Side-chain swaps in a minibinder against a Leptospira methyltransferase domain protein

The surface covered by the binder combined the target's N-terminal loop, a mix of hydrophobic and basic residues, with a largely aromatic patch on the body of this Leptospira methyltransferase domain protein. The 66-residue minibinder met it with three strands and two helices. All structures and binding effects here were computed, not measured, and may be mistaken.

Target sequence: MRLFRKIKSEEAPDTLTHLYLNPENSSWGNFGYWKNTADYPTACKTLARLLGERADLKRGLKVLDLGFGCGDQFFVWREEFSVNFTDLIGVNGSSVQVRFAKNLLESRSDTSPELICSPVETAIVSFPYQSFDRILCLDSASFFPIEKNFAGKFFAY

Starting binder: MEIRLHSHYRNENGQIVYVFQVRRPGRPPEYYEATREELIAAVEGNPKLSRLDREILEHAKRALKL

Here is the predicted structure of the unmutated complex.
């Protein structure tokens, strides 16, 4: 049985194709948690909430967000878990997604996380010992050998 | 060999489609896709698959909590 269809590299969707799964003013791009919903943005936001709960996010923590995509989860960290944007650093490998996230943050907030455009595996080794209270990886941890990380305590969903 | 979720999109039937990148040393990346429904059915049905399809499915199972 052939489960996966091979596609040409020029036919592979770009890093913003997930925007078509969202209504206006929503840019979620994760696999979602579907147990209680059929709505894509709701499924994506629920997955972020579950990660925030698992990581025990709260005011005063210094947080590294790996693979933040277009940045919708930053508002979950702030609004639902009280993490200050000035205590957040985000790393994402797609320059197109980082630019999108910058514009989103500028339009909706007076403060912003520091956003770093870099491959996650490159950036993670550059941080000093115990720089972060929490390191988060929403929906992409299976590619990174970061179960043990000296820069901080790692949580993924 | 490394497998990662590359992207996802909605096809003309309204289904979510996941695209996986497979990288091997010294070779260009390859791209493979399946619908969410096909992935769920494969997990539940436990079909006979090629080695490559099994490896991509195992990656998807972990990433999607299937």
């Amino acid at each position: 049985m052939r489960l996966f269809r091979k596609i040409k590299s020029e036919e592979a969707p770009d890093t913003l194709t997930h925007l078509y799964l969202n209504p206006e003013n929503s840019s979620w791009g994760n696999f979602g948690y579907w147990k209680n919903t059929a709505d894509y943005p709701t499924a994506c936001k629920t997955l972020a909430r579950l990660l925030g709960e698992r990581a025990d996010l709260k005011r005063g923590l210094k947080v590294l967000d790996l693979g933040f995509g277009c940045g919708d989860q930053f508002f979950v960290w702030r609004e639902e878990f009280s993490v200050n944007f000035t205590d957040l650093i985000g790393v994402n490998g797609s320059s197109v997604q980082v630019r999108f996230a910058k514009n989103l943050l500028e339009s909706r907030s007076d403060t912003s996380p520091e956003l770093i455009c870099s491959p996650v595996e490159t950036a993670i080794v550059s941080f000093p010992y115990q720089s972060f209270d929490r390191i988060l990886c929403l929906d992409s941890a299976s590619f990174f050998p970061i179960e043990k990380n000296f820069a901080g305590k790692f949580f993924a969903y | 060999m490394e497998i990662r979720l590359h992207s996802h999109y909605r096809n003309e039937n309204g289904q979510i489609v996941y695209v996986f990148q497979v990288r091997r040393p010294g070779r260009p990346p390859e791209y493979y896709e399946a619908t969410r429904e096909e992935l769920i059915a494969a997990v539940e049905g436990n079909p006979k698959l090629s080695r490559l399809d099994r490896e991509i499915l195992e990656h998807a199972k972990r990433a999607l909590k299937l």

Swaps are in binder numbering, and each step was compared with the working design, the best one up to that point.

Step 1. E2->Q/H59->F. Binder E2, on the first strand, had no steady target contact, while H59, on the second helix, hydrogen-bonded to target S142 and lay against F143. The swaps yielded a binder predicted to grip the target far more firmly, and it became the working design. Q2 rested on target F144, F59 only grazed A141, and binder R4 left target F143 for F144 and a hydrogen bond to the S142 backbone. The first strand may have seated better, though neither swap could be credited alone.

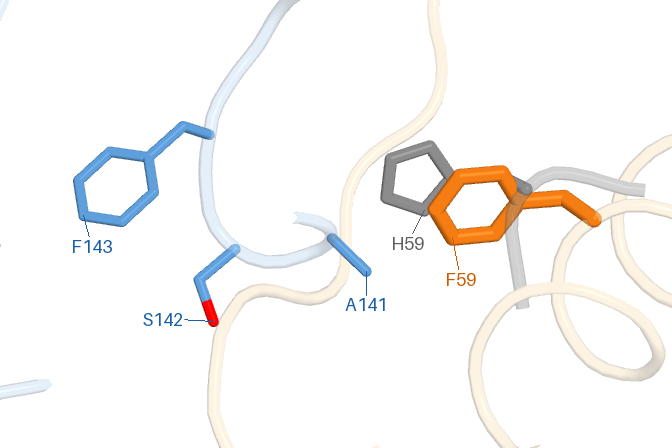
H59->F near target A141, S142 and F143, with the old side chain gray, the new one orange and target residues blue. These views use one predicted model apiece and draw its polar contacts as dashes; the description keeps to bonds found in a majority of the models.

Step 2. Q21->E/K48->P. Binder Q21, on the second strand, brushed target F144, and loop residue K48 brushed target M1. The predicted interaction between the target and this variant suffered badly. Neither new residue held a steady contact. Losing such light touches hardly explained the drop; the more negative charge or proline's constraint on the loop may have mattered.

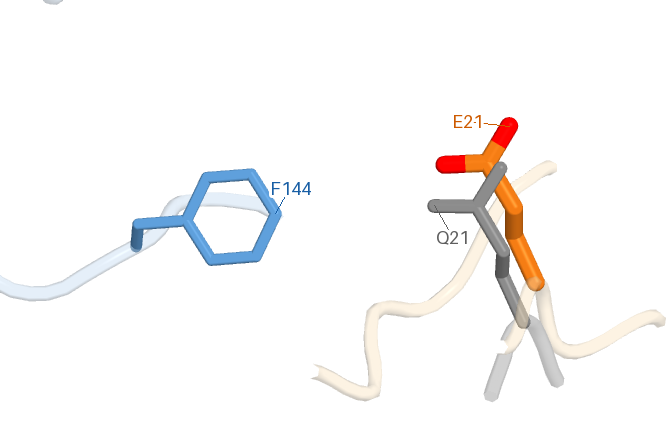
Q21->E near target F144.

Step 3. E33->W/I56->F. On the third strand, binder E33 paired backbones and formed a salt bridge with target R5, and also touched I7. On the second helix, I56 lay against target F4. Per the model, the pair probably impaired recognition of the target severely. The variant could not be placed reliably. Tryptophan cannot form that salt bridge, and either large ring may have crowded the target's N-terminal loop.

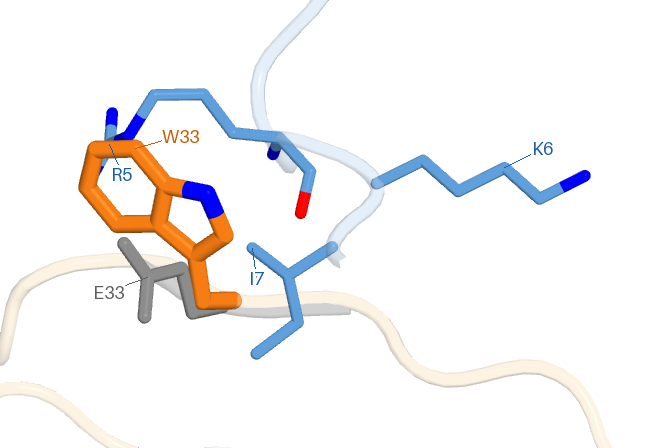
E33->W overlaid on the earlier pose, with target R5, K6 and I7.

Step 4. L57->I/F59->R. On the second helix, binder L57 contacted target L3 and F4, and F59 skimmed A141. With these swaps introduced, the computed affinity fell steeply. I57 kept both partners and R59 leaned on target A141, but the first strand lost its hold on target S142 and F144 while gaining contacts with H18 and N30. Isoleucine's poorer fit to a helix, or the new charge, could have disturbed the seating.

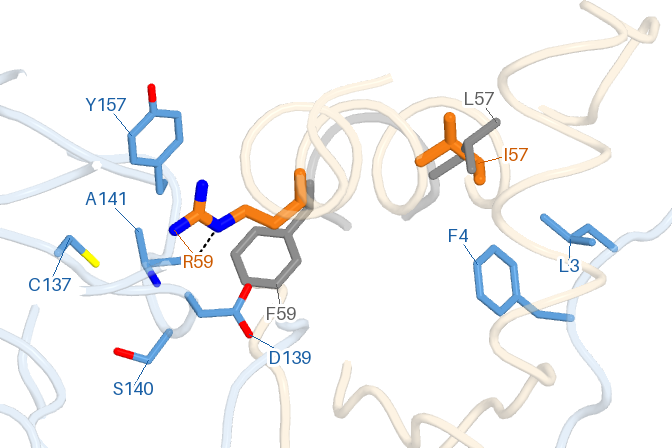
L57->I/F59->R, with the old binder overlaid on the new pose, near target L3, F4 and A141.

Step 5. L5->V/A42->L. Binder L5, on the first strand, touched target F31 and A141 and paired backbones with the latter. A42, on the first helix, touched target L3. The swaps probably impaired binding greatly, and no dependable pose emerged. Valine may have been too short to reach its partners, or leucine too large for the space beside target L3.

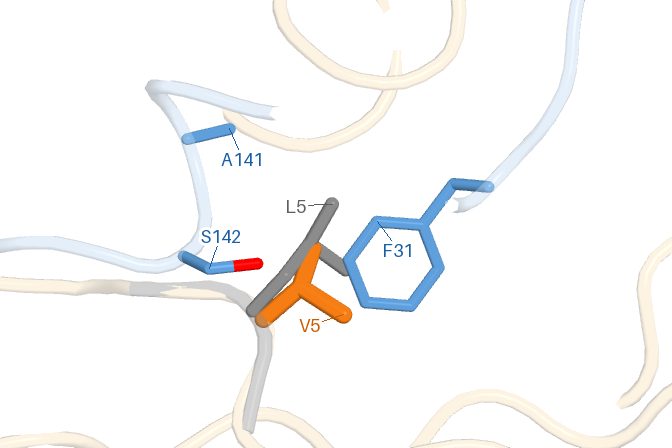
L5->V overlaid on the earlier pose, with target F31, A141 and S142.

Step 6. I3->V/R10->K. Both lay on the binder's first strand, where I3 grazed target F144 and R10 rested on target L21. This pair yielded a binder modelled as gripping the target more firmly, and it became the working design. V3 only brushed target F31 and K10 had no steady partner, but the pose shifted. Binder Q2 and R4 moved from the area of target S142 and F144 onto F31, and R4 formed a salt bridge with target D139. The gain seemed to come from this reseating more than from contacts of the new side chains.

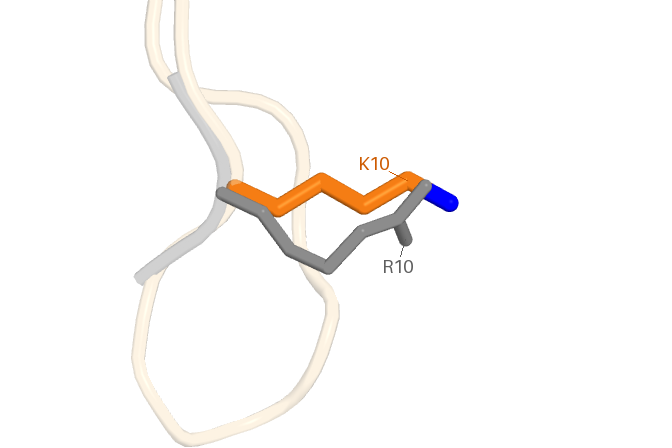
R10->K, with the old binder overlaid on the new pose and no target residue near enough to draw.

Step 7. I16->L/Q21->E. On the second strand, binder I16 lightly touched target Y20, and Q21 did the same with target F31. The modelled interaction with the target suffered heavily. L16 had no steady contact, while E21 still grazed F31. Binder Y18 lost its hydrogen bond to target Y20, and binder R23 lost its salt bridge with target D139. Glutamate may have competed for that nearby arginine. It also featured in the large drop at step 2, though it was never tried alone.

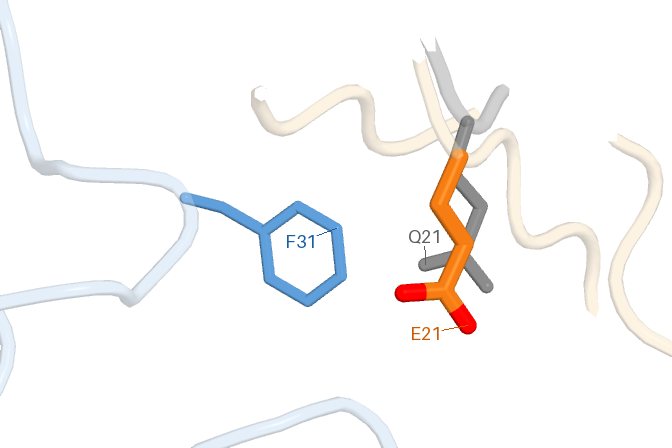
Q21->E near target F31.

Step 8. V3->I/V19->I. Binder V3 skimmed target F31, and V19, on the second strand, sat against target I7. According to the model, the swaps probably impaired recognition of the target. Both isoleucines kept those contacts and binder H6 gained one with target A12, but the salt bridge from binder R23 to target D139 disappeared. The extra bulk may have nudged the sheet.

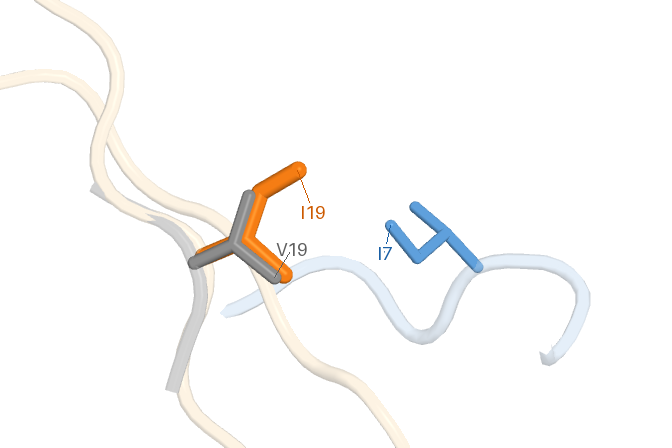
V19->I beside target I7.

Step 9. V3->I/Q15->E. Binder V3 had only its light touch on target F31, and Q15, on the second strand, had no steady partner. With the pair introduced, predicted affinity fell sharply, and the binder's placement became uncertain. The earlier contacts did not explain this. Since I3 had accompanied a smaller loss in step 8, suspicion fell on the added negative charge.

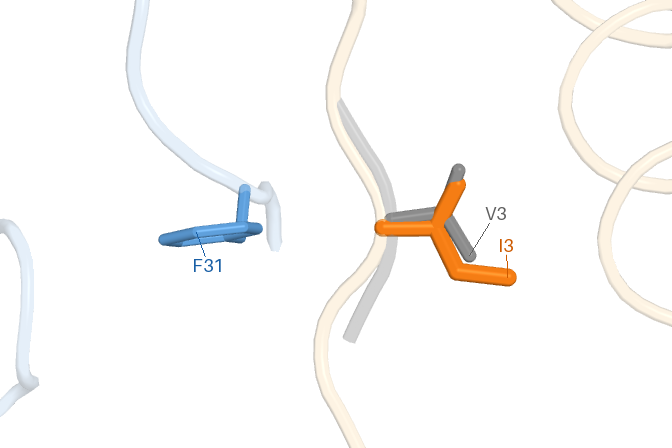
V3->I overlaid on the earlier pose, with target F31.

Step 10. R4->Y/Y32->R. Binder R4 lay on target F31 and formed a salt bridge with D139, while Y32, on the third strand, lay against target F4 and K6. The swaps were predicted to impair binding severely. Y4 touched target N30 and F31 and hydrogen-bonded to D139, but could not pair charges with it. R32 kept its neighbours yet brought a positive charge close to target K6, which lost its salt bridge with binder E30. Poorer charge matching at both sites was a plausible cause.

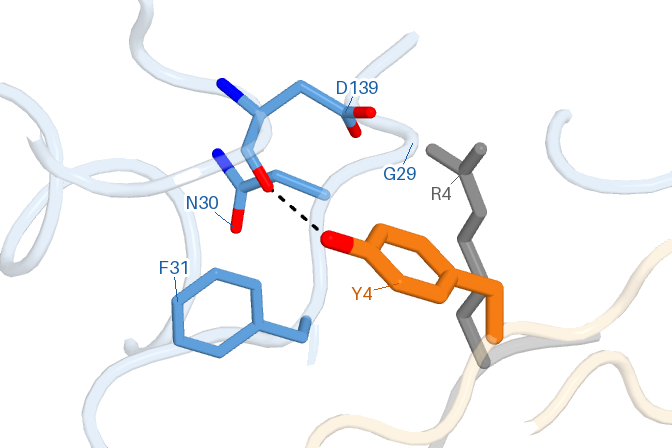
R4->Y among target G29, N30, F31 and D139.

Step 11. V3->I/Y9->R. On the first strand, binder V3 brushed target F31 and Y9 had no lasting contact. The resulting binder was expected to grip the target less firmly. The swapped positions engaged the target much as before, but binder R4 and R23 came off target F31, and R23 again lost D139. The echo of step 8 suggested that isoleucine at position 3 disturbed these arginines in this pose.

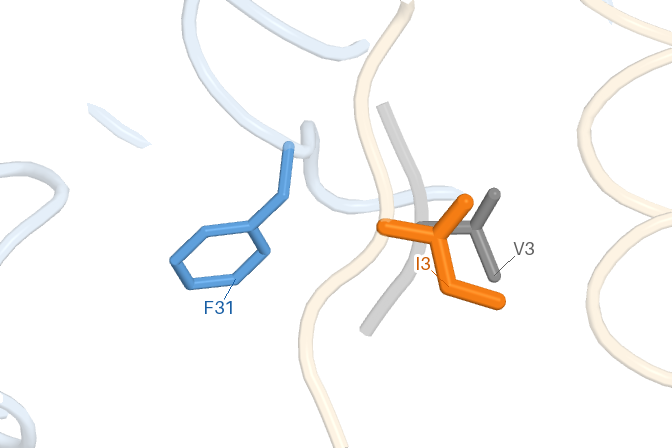
V3->I near target F31.

Step 12. R62->F/L64->V. Near the end of the second helix, binder R62 rested on target W34 and A38, and L64 on target Y20 and L21. The computed interaction suffered greatly. Neither replacement kept a steady contact, and despite new contacts elsewhere, binder R4 lost target D139 and Y18 lost target Y20. Long, flexible side chains apparently reached this surface better than a rigid ring and a short branch did.

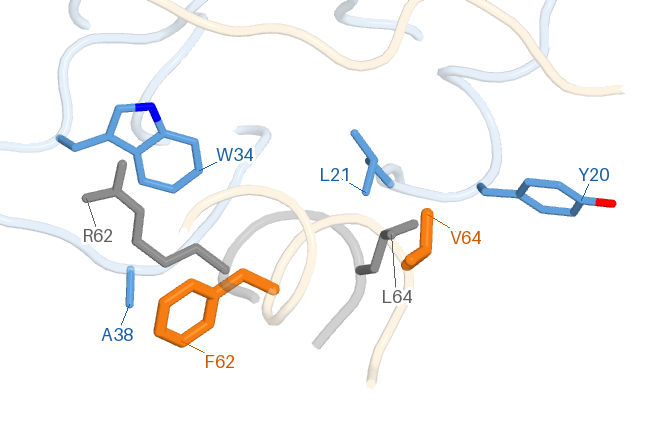
R62->F/L64->V near target Y20, L21, W34 and A38.

Step 13. E33->D/L39->V. Binder E33 held target R5 by backbone pairing and a salt bridge and touched I7, while L39, on the first helix, lay against target F4. Per the model, shortening both probably impaired recognition by a wide margin. D33 kept all those interactions, but V39 scarcely reached F4. The pose shifted, taking binder Q2 and R4 off target F31 and breaking R4's bridge to D139. Looser packing around target F4 may have contributed, as may aspartate's shorter reach.

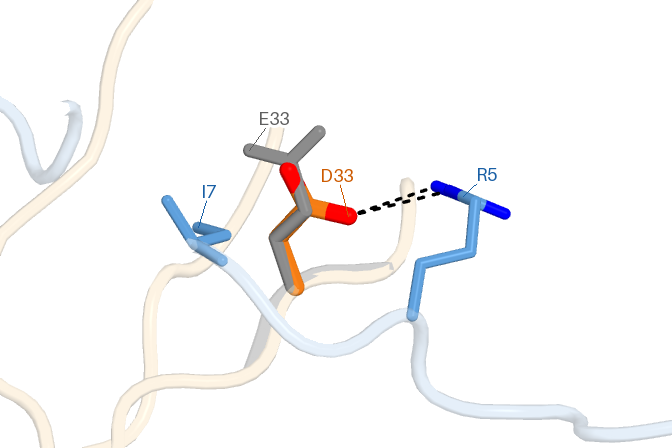
E33->D, with the old binder overlaid on the new pose, beside target R5 and I7.

Step 14. A34->Y/A63->Y. Binder A34, on the third strand, touched target F4, and A63, on the second helix, touched target L21 and Y40. With the tyrosines introduced, modelled affinity fell a long way, and no trustworthy pose was found. Alanines already in contact with the target likely left little room for rings, though one clash could have sufficed.

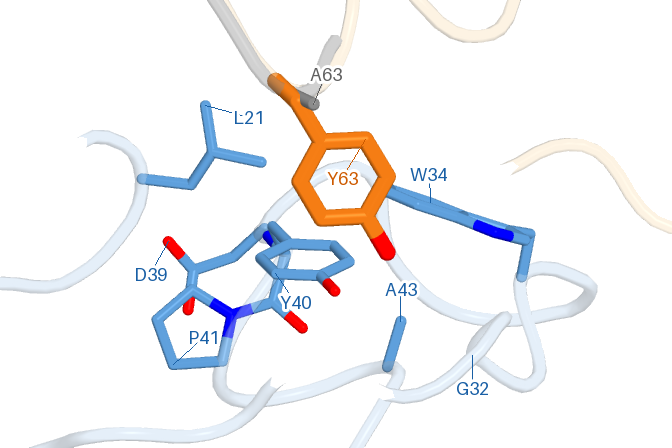
A63->Y overlaid on the earlier pose, near target L21, W34 and Y40.

Step 15. R23->N/Y31->T. Binder R23, on the second strand, lay on target F31 and formed a salt bridge with D139. Y31, on the third, paired backbones with target I7 and covered I7 and S9. The swaps probably impaired binding substantially. N23 had no steady contact, and T31 kept its hold on I7 but lost S9. The missing charge pair and reduced packing could both have contributed.

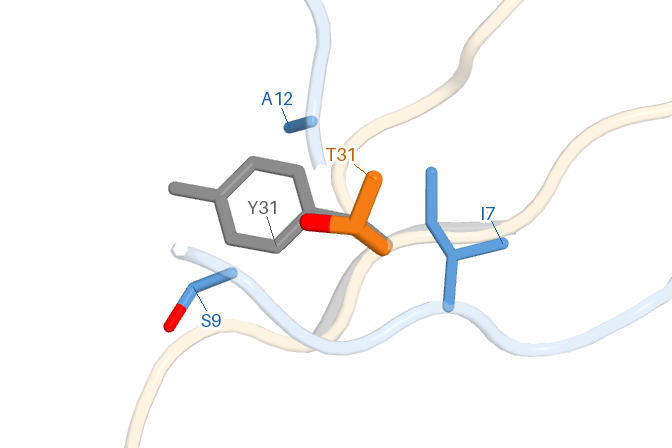
Y31->T, with the old binder overlaid on the new pose, near target I7, S9 and A12.

Step 16. Y18->D/F20->L. On the second strand, binder Y18 lay against and hydrogen-bonded to target Y20, and F20 contacted target F4. The pair yielded a binder predicted to grip the target far less firmly. L20 still met F4, but D18 only grazed target F31. The pose shifted, and binder R4 left target F31 and D139 for a salt bridge with target E121. Losing the tyrosine may have removed an anchor for the sheet.

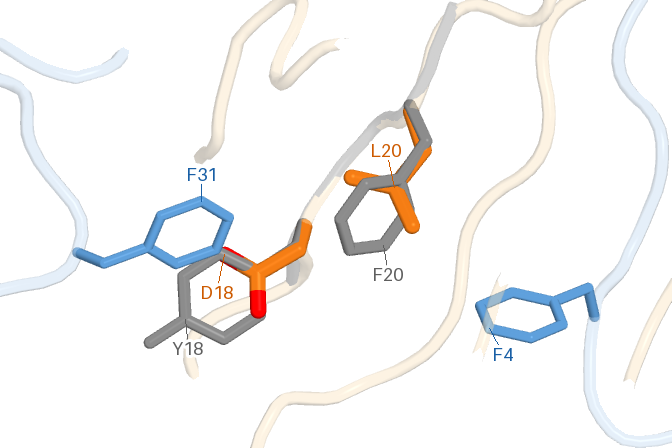
Y18->D/F20->L, with the old binder overlaid on the new pose, near target F4 and F31.

The best design overall came from step 6 and carried E2->Q/I3->V/R10->K/H59->F. It was predicted to bind far better than the start, with a confidently modelled interface.

Final binder: MQVRLHSHYKNENGQIVYVFQVRRPGRPPEYYEATREELIAAVEGNPKLSRLDREILEFAKRALKL

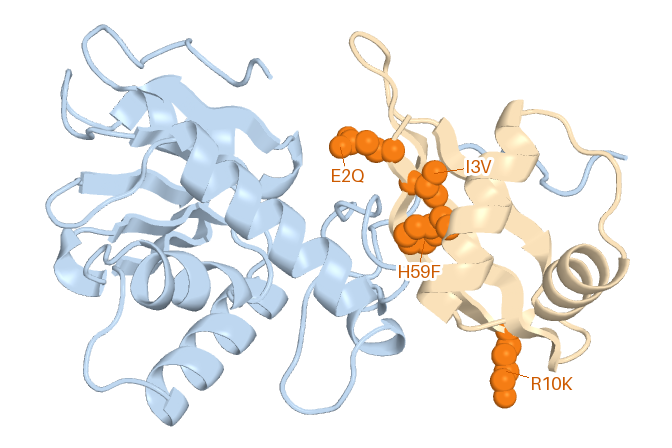
The final complex, with the target pale blue, the binder pale orange and side chains changed from the start as orange spheres.

Because swaps came in pairs, preferences at single positions remained inferences. At the target's N-terminal loop, the predictions favored a snug hydrophobic cradle for L3 and F4, built from binder F20, Y32, L39, I56 and L57, with small alanines at 34 and 42. The third strand paired backbones with target R5 and I7 through E33 and Y31, while binder E30, E33 and E38 matched the positive charges of target K6 and R5.

On the body of the target, they favored arginines at binder positions 4 and 23 to cover F31 and pair with D139, and tyrosine at 18 to hydrogen-bond to Y20. On the second helix, F59, R62, A63 and L64 together covered target Y20, L21, W34 and Y40, and valine appeared to suit binder position 3 better than isoleucine. The predictions argued against enlarging the contacting alanines, shortening L39 or L64, adding glutamate at binder positions 15 or 21, and placing a positive charge beside target K6.